The target is a LysR substrate-binding domain-containing protein from Hyphomicrobiales, possibly just one domain of it. Its site combines strands available for backbone pairing, hydrophobic patches and an acidic helical surface.

Target sequence: MPPSRFPPSPTLGDSSPDIALHLSVGGGAVEFRRDRIDLAIRRLDFALPEAWHVRRLFPEKVGPVMSPQLAPAFASGKYIALGSKTRPDAWSRWLSIHPSVRRPTEIRFYDHHFLIVEAASAGLGVALSPRVLATDDIDRGRLIAPAGFDPDESHYGLIWTGENELSGKAHDLALWLQEQCNFI

Starting minibinder, 89 residues long: MSEEEIRRLVERMEALARRAREEYGIEAEFEIPEEQIKSGEFELPLYFIASKKGKITRKKRKKAIKIHVSVDDLLIALNIVIELLAKAQ

Structure prediction before any mutation:
Amino acid sequence: MPPSRFPPSPTLGDSSPDIALHLSVGGGAVEFRRDRIDLAIRRLDFALPEAWHVRRLFPEKVGPVMSPQLAPAFASGKYIALGSKTRPDAWSRWLSIHPSVRRPTEIRFYDHHFLIVEAASAGLGVALSPRVLATDDIDRGRLIAPAGFDPDESHYGLIWTGENELSGKAHDLALWLQEQCNFI
Amino acid sequence: MSEEEIRRLVERMEALARRAREEYGIEAEFEIPEEQIKSGEFELPLYFIASKKGKITRKKRKKAIKIHVSVDDLLIALNIVIELLAKAQ
Repeated sequence: MPPSRFPPSPTLGDSSPDIALHLSVGGGAVEFRRDRIDLAIRRLDFALPEAWHVRRLFPEKVGPVMSPQLAPAFASGKYIALGSKTRPDAWSRWLSIHPSVRRPTEIRFYDHHFLIVEAASAGLGVALSPRVLATDDIDRGRLIAPAGFDPDESHYGLIWTGENELSGKAHDLALWLQEQCNFI
Repeated sequence: MSEEEIRRLVERMEALARRAREEYGIEAEFEIPEEQIKSGEFELPLYFIASKKGKITRKKRKKAIKIHVSVDDLLIALNIVIELLAKAQ
């Protein structure tokens, strides 16, 4: 009887950092020095100071999501589009590069992105959502994505300043994230 | 953010932590003080444990990396870190 072991595949898990994070959440500009912030994770949709270091992580992938009963309304252009005030042009830009998708009857705005995903799950309209925010609801059957998810030219990035250039655990995390993003 | 909106955000974070454990064996802990929920600005000690690393300790919490996110980017960043951890492990 041969041993039941199989040869190990190299995995990044043995090299993964033991990650402990302290998140600072806010709507204002990033104040690295004042707030003693080691890193920022942000969508790269604004002009960055040249002194800031930036590493791209992955593209944002977005697409329309809706409760299943709204699929006919989406296909016929008789739907309410749900938008976020933090991304006010997202629907108009998305529709301009998807001309086969019928335009909504109106766009309703909510204060933050996660709120539009909640509204879509409640059947209130069609949200233009990042894939990662919709995955669980799609897996559970609360949402569908009949047009899929496509890159929208923006990326998420890791940002820091020269003052934090060589910070033990922050440096290790940045290298690990950059290494992993090659597999997205 | 209103207090109600923050509580709904916390509910989404709790659902994410359950999914990470159930699907990938990733442990996450977080705590938001009640007074910070009411103010609409908050700091969240959050710990990820790879399935091979064992328990989250007070010593690890004290050496946490301070990361800034916007409200809109919080759930996205957490989902992506969990997805990357799952692919690596």

All structures and outcomes here are computed predictions, untested by experiment. Each variant is made from, and compared with, the best design so far, called the incumbent. Residues belong to the binder unless marked as the target's.

Problem: Consider Glu41 to Ser with Ser70 to Thr. Does the pair raise, lower, or preserve binding to the target?

Solution: It raises predicted binding, and this variant becomes the incumbent. Loop residue 41 gives up a glancing contact with target Val25 and Gly26, while Thr70 rests against target Arg42 as serine does. Leu46 and Phe48 gain backbone hydrogen bonds to target Leu23 and Leu21. Better strand pairing may explain the gain, though neither swap can be credited alone.

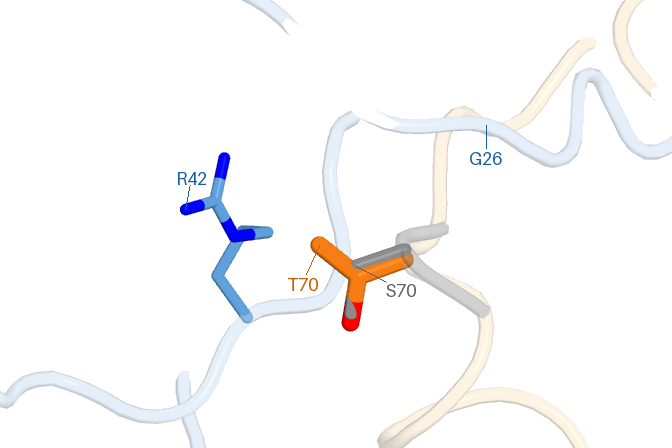
Ser70 to Thr, with the old side chain gray, the new one orange, and target Gly26 and Arg42 blue. Here and below, any dashes link polar atoms that lie close in one sampled model; some don't hold up in repeat predictions, and the text doesn't count them.

Problem: Are Pro45 to His, Lys66 to His and Ile67 to Asn likely to make the binder stickier?

Solution: No, it is predicted to be far less sticky, and no reliable bound arrangement emerges. In the incumbent, strand residues 66 and 67 pair with target backbone on both sides, and Ile67 nestles among target Leu21, Leu23, Leu39 and Ile41. Polar asparagine probably suits that greasy spot poorly.

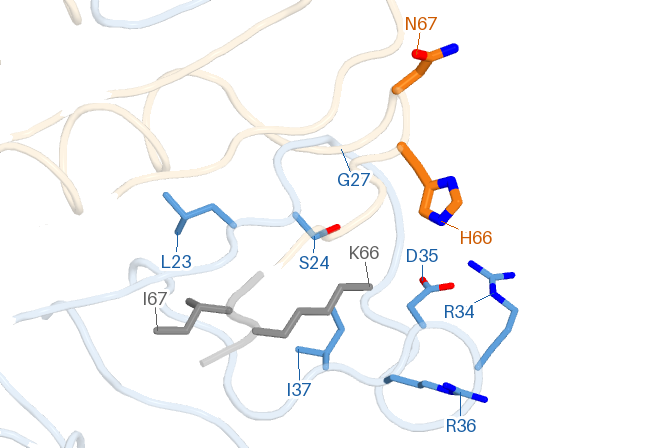
Ile67 to Asn and Lys66 to His, laid onto the earlier pose, near target Leu23, Ser24, Asp35 and Ile37.

Problem: What verdict would you give Ala50 to Ser with Arg61 to Phe?

Solution: Unfavourable; modelled binding goes down. Phe61 reaches target Asp18, Ile19 and Ala20, whereas arginine has no lasting partner. However, strand residue 50 loses its backbone bond to target Ile19, and Leu46 and Phe48 lose their recently gained bonds. The new packing apparently cannot repay the lost pairing.

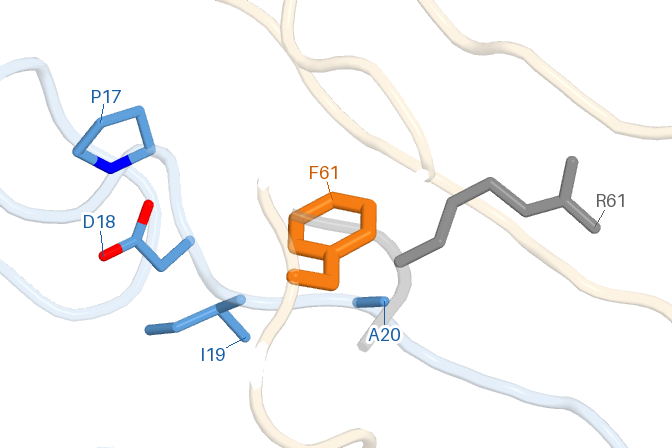
Arg61 to Phe near target Asp18, Ile19 and Ala20, with the old binder laid onto the new pose.

Problem: Consider Glu23 to Lys, Leu46 to Ala and Val81 to Ile. Do they raise, lower, or preserve binding?

Solution: They raise predicted binding greatly, and all three are carried forward. On the first helix, Glu23 sits near target Asp136 and Asp139; lysine replaces that repulsion with a salt bridge to the latter. Ala46 sheds packing against target Leu23 but keeps the backbone bond, and residue 81 still touches target Ile19. The charge reversal is a plausible cause, but is not tested alone.

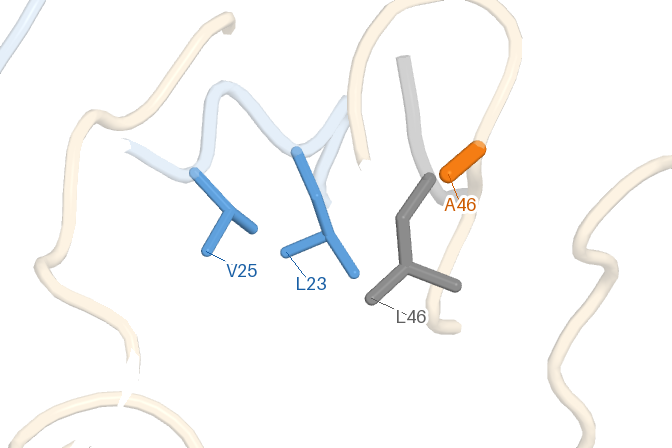
Leu46 to Ala beside target Leu23 and Val25.

Problem: Is Glu5 to Ala likely to make the binder stickier toward the target?

Solution: No, predicted binding is about the same, so the incumbent stays. This first-helix swap removes a negative charge near target Asp111 but also gives up packing against target Leu115. The two effects may cancel.

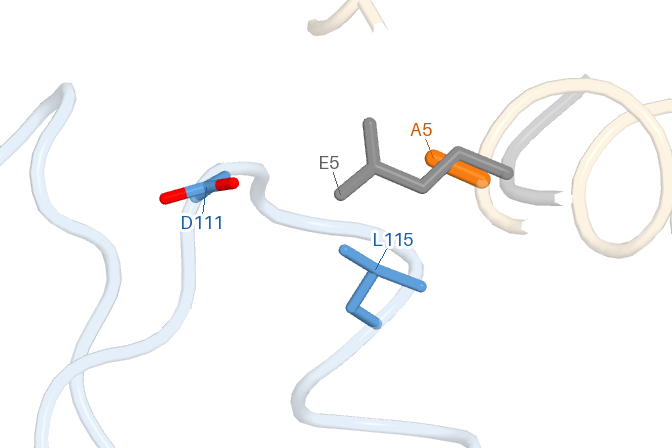
Glu5 to Ala beside target Asp111 and Leu115.

Problem: What verdict would you give Leu44 to Tyr, His68 to Leu and Ile81 to Ala?

Solution: Unfavourable; computed binding drops sharply. Leu68 keeps the strand pairing, but its side chain cannot reproduce histidine's hydrogen bonds to the backbone of target Ser24 and Gly26. Small Ala81 no longer reaches target Ile19, and loop residue 44 moves from target His22 to Asp35. Any of these changes could contribute.

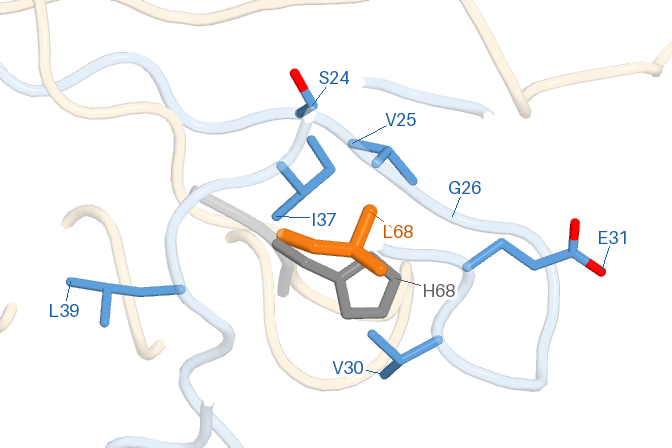
His68 to Leu among target Ser24, Gly26, Val30 and Ile37.

Problem: Consider Arg8 to Phe with Leu74 to Phe. Does binding rise, fall, or hold?

Solution: It is predicted to fall steeply. On the first helix, Phe8 lies against target Phe114 and Glu118 but forfeits arginine's salt bridge to that glutamate. Residue 74 touches target Leu23 either way. An aromatic ring seems a poor substitute for charge pairing, although extra bulk at 74 may also matter.

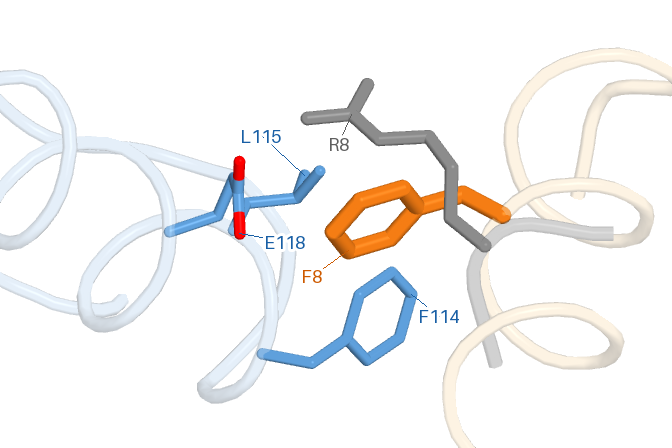
Arg8 to Phe beside target Phe114, Leu115 and Glu118.

Problem: Is Ala50 to Asp likely to make the binder stickier?

Solution: No, it is expected to be less sticky. Aspartate brings a negative charge close to target Asp18, and the backbone bond to target Ile19 disappears, along with those from residues 46 and 48 to target Leu23 and Leu21. The Ser50 variant loses the same pairing, so the trouble may extend beyond charge.

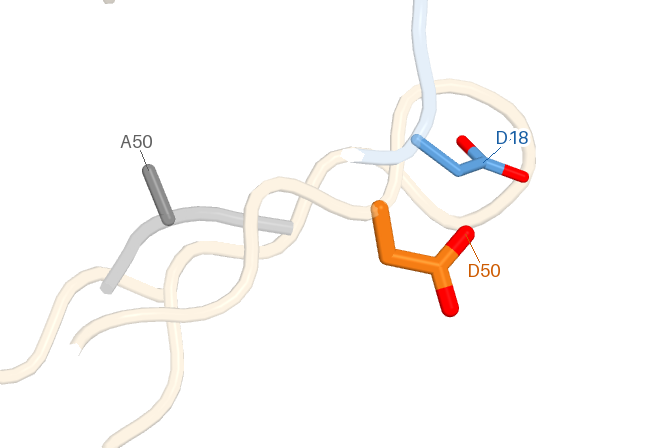
Ala50 to Asp near target Asp18, with the old binder laid onto the new pose.

Problem: What verdict would you give Phe48 to Ile for binding the target?

Solution: Unfavourable; predicted binding goes far down. Strand residue Phe48 leans on target Leu23 and bonds to the backbone of target Leu21. Isoleucine merely packs against the latter. Both are hydrophobic, so the ring's reach and shape probably help seat the strand.

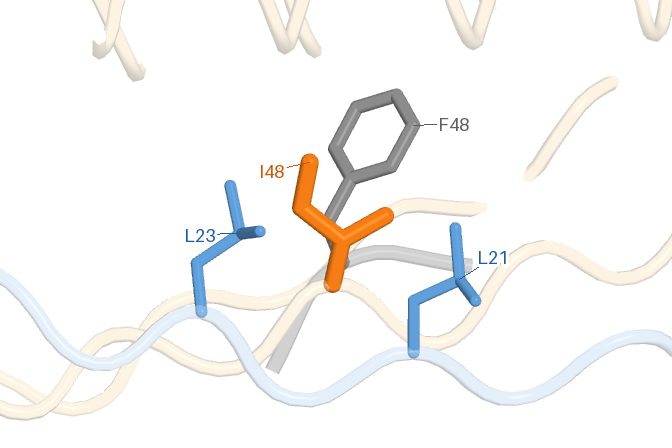
Phe48 to Ile beside target Leu21 and Leu23.

Problem: Consider Ile80 to Ser. Does it raise, lower, or preserve binding?

Solution: It roughly preserves modelled binding, and the swap is not kept. On the last helix, Ile80 touches target Phe58 and Val132, while serine retains only the phenylalanine contact. A large hydrophobic side chain appears dispensable here.

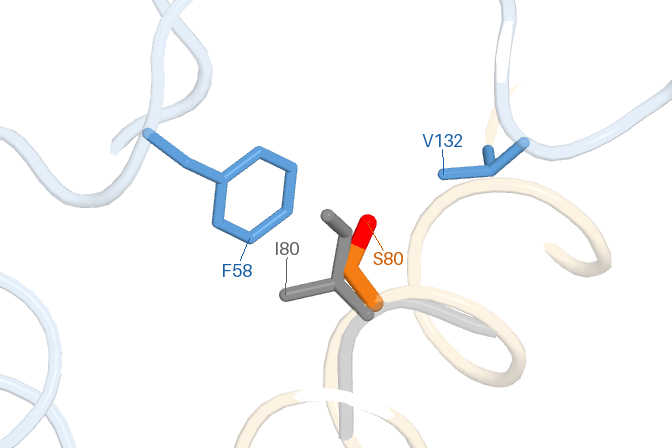
Ile80 to Ser beside target Phe58 and Val132.

Problem: Is Ser51 to Met likely to make the binder stickier?

Solution: No, the prediction is much weaker binding. Strand residue Ser51 hydrogen-bonds to target Asp18, whereas methionine only grazes target Asp18 and Ile19. A short hydroxyl donor likely suits that carboxylate better than a long nonpolar chain.

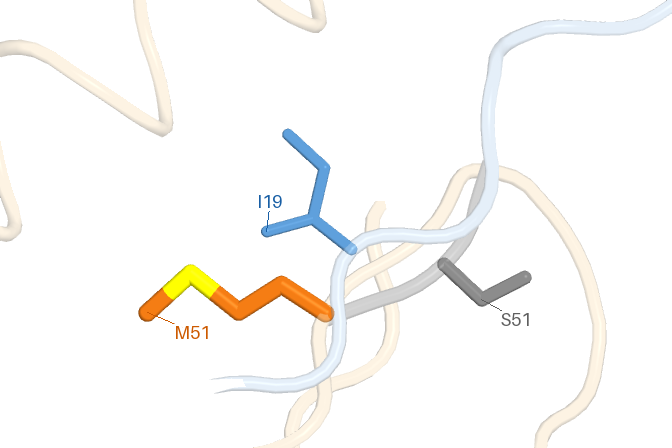
Ser51 to Met near target Ile19, with the old binder laid onto the new pose.

Problem: What verdict would you give Ile76 to Phe with Asn79 to Ile?

Solution: Unfavourable; expected binding falls a long way. From the last helix, Ile76 fits among target Phe58, Pro130, Val132, Leu133 and Tyr156. Phenylalanine loses target Leu133, which Ile79 picks up, while Glu5 and Arg8 lose some packing. Added bulk may displace the first helix, though the swaps cannot be separated.

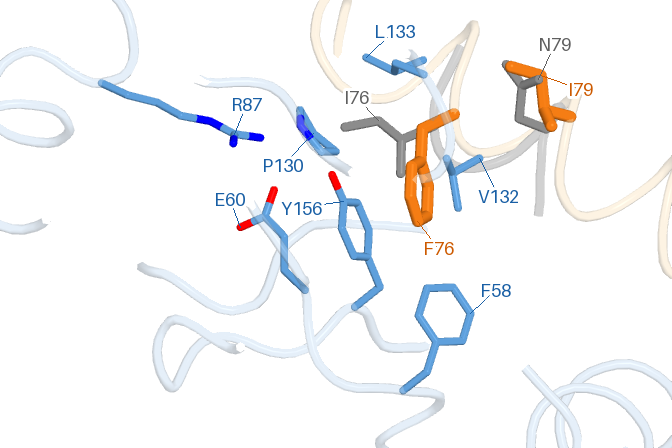
Ile76 to Phe and Asn79 to Ile among target Phe58, Pro130, Val132, Leu133 and Tyr156.

Problem: Consider Tyr47 to Trp with Ile80 to Leu. Do they raise, lower, or preserve binding?

Solution: They lower predicted binding. Strand residue 47 still rests on target His22, and Leu80 keeps target Phe58 while losing target Val132. Ser80 loses that same contact without evident cost, so the contacts do not explain this decline.

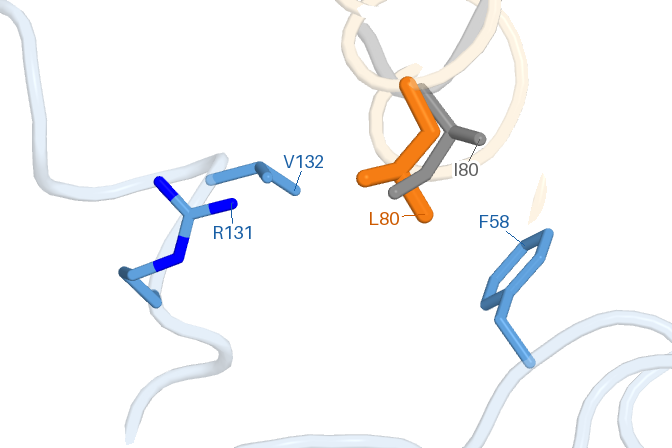
Ile80 to Leu beside target Phe58, Arg131 and Val132.

Problem: Is Phe42 to Val likely to make the binder stickier?

Solution: Yes, it is predicted to be stickier, and this variant becomes the incumbent. Loop residue Phe42 touches only target Val25. Valine keeps that contact, adds a backbone bond there and also reaches target Leu23. Its compact, branched side chain favours an extended backbone, which may help the loop join the target's strand.

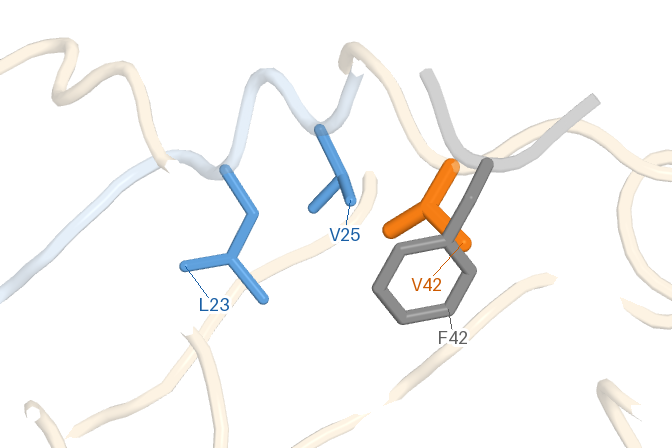
Phe42 to Val beside target Leu23 and Val25.

Problem: What verdict would you give Asp73 to Trp?

Solution: Unfavourable; computed binding is far weaker. Early in the last helix, Asp73 forms a salt bridge with target Arg87 and a hydrogen bond to the backbone of target Arg43. Tryptophan trades these for packing on target Ile41 and Phe58 and a hydrogen bond to target Tyr156. The spot seems to prefer a small acid.

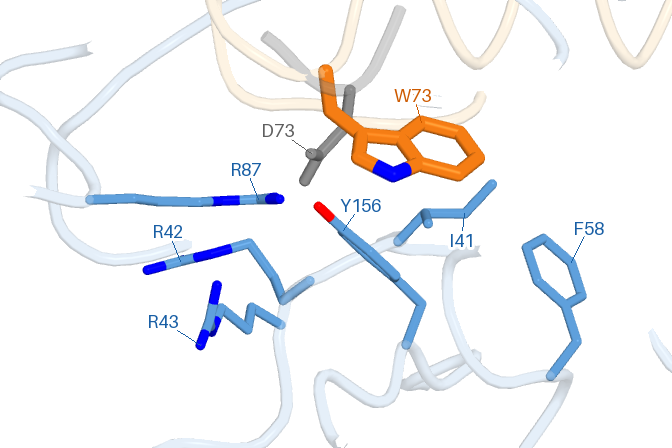
Asp73 to Trp among target Ile41, Arg43, Phe58, Arg87 and Tyr156.

Problem: Consider Met1 to Phe, Arg19 to Lys and Val42 to Gln. Does binding rise, fall, or hold?

Solution: Modelled binding falls. Residue 1 leaves target Phe114 for target Val25 and Gly26. Lys19, though still positive, lacks arginine's salt bridges to target Asp136 and Asp139. Gln42 loses valine's packing and its backbone bond to target Val25, which now pairs with Leu44. The cost may be shared.

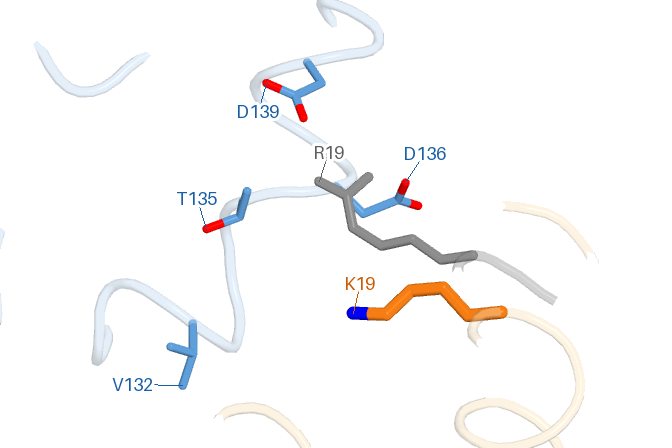
Arg19 to Lys near target Thr135, Asp136 and Asp139.

Problem: Is Leu84 to Phe likely to make the binder stickier?

Solution: No, it is predicted to be much less sticky. Late in the last helix, phenylalanine keeps leucine's contacts with target Trp176, Gln180, Cys181 and Ile184 and adds target Leu177, so local contacts do not explain the drop. Val42 loses its backbone bond to target Val25, hinting that the larger ring shifts the binder.

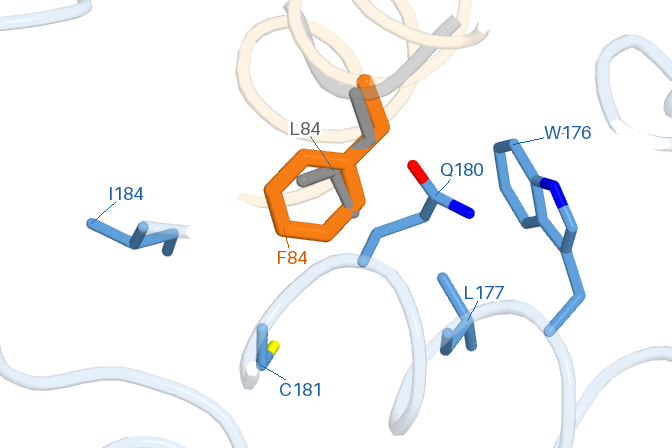
Leu84 to Phe among target Trp176, Leu177, Gln180, Cys181 and Ile184.

Problem: What verdict would you give Ile80 to Lys with Ile81 to Val?

Solution: Unfavourable; predicted binding drops greatly. Lys80 keeps target Phe58 but not target Val132, Val81 still meets target Ile19, and Val42 lets go of target Val25. Since serine is tolerated at 80, lysine's length or charge may be responsible, as may the smaller residue at 81.

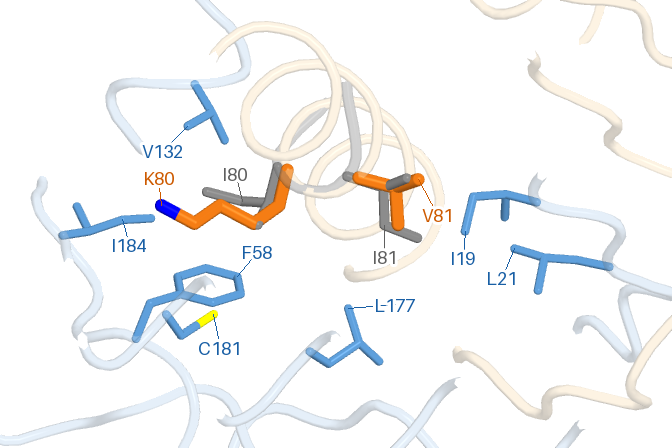
Ile80 to Lys and Ile81 to Val near target Ile19, Phe58 and Val132.

The best design overall carries Glu23 to Lys, Glu41 to Ser, Phe42 to Val, Leu46 to Ala, Ser70 to Thr and Val81 to Ile, and is predicted to bind far better than the start.

Final sequence: MSEEEIRRLVERMEALARRAREKYGIEAEFEIPEEQIKSGSVELPAYFIASKKGKITRKKRKKAIKIHVTVDDLLIALNIIIELLAKAQ

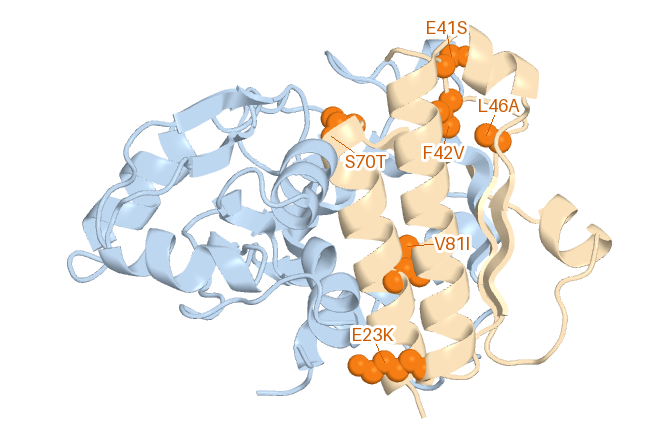
The final complex, with the target pale blue, the binder pale orange and side chains that differ from the start as orange spheres.

The predictions favour a binder that pairs its backbone with the target's strands, through residues 42, 46, 48 and 50 and the stretch from 65 to 69. Supporting side chains appear to matter: compact valine at 42, an aromatic ring at 48, alanine at 50 and a small hydrogen-bond donor at 51. Combined swaps also point to hydrophobic Ile67 and hydrogen-bonding His68.

On the helices, the predictions favour complementary charge, with Arg8, Arg19 and Lys23 facing target Glu118, Asp136 and Asp139, and Asp73 facing target Arg87. Medium aliphatic side chains seem to suit 76, 81 and 84, while 5 tolerates alanine and 80 tolerates serine. They argue against placing an acid beside target Asp18, trading salt bridges for aromatic packing, or enlarging already well-packed residues on the last helix.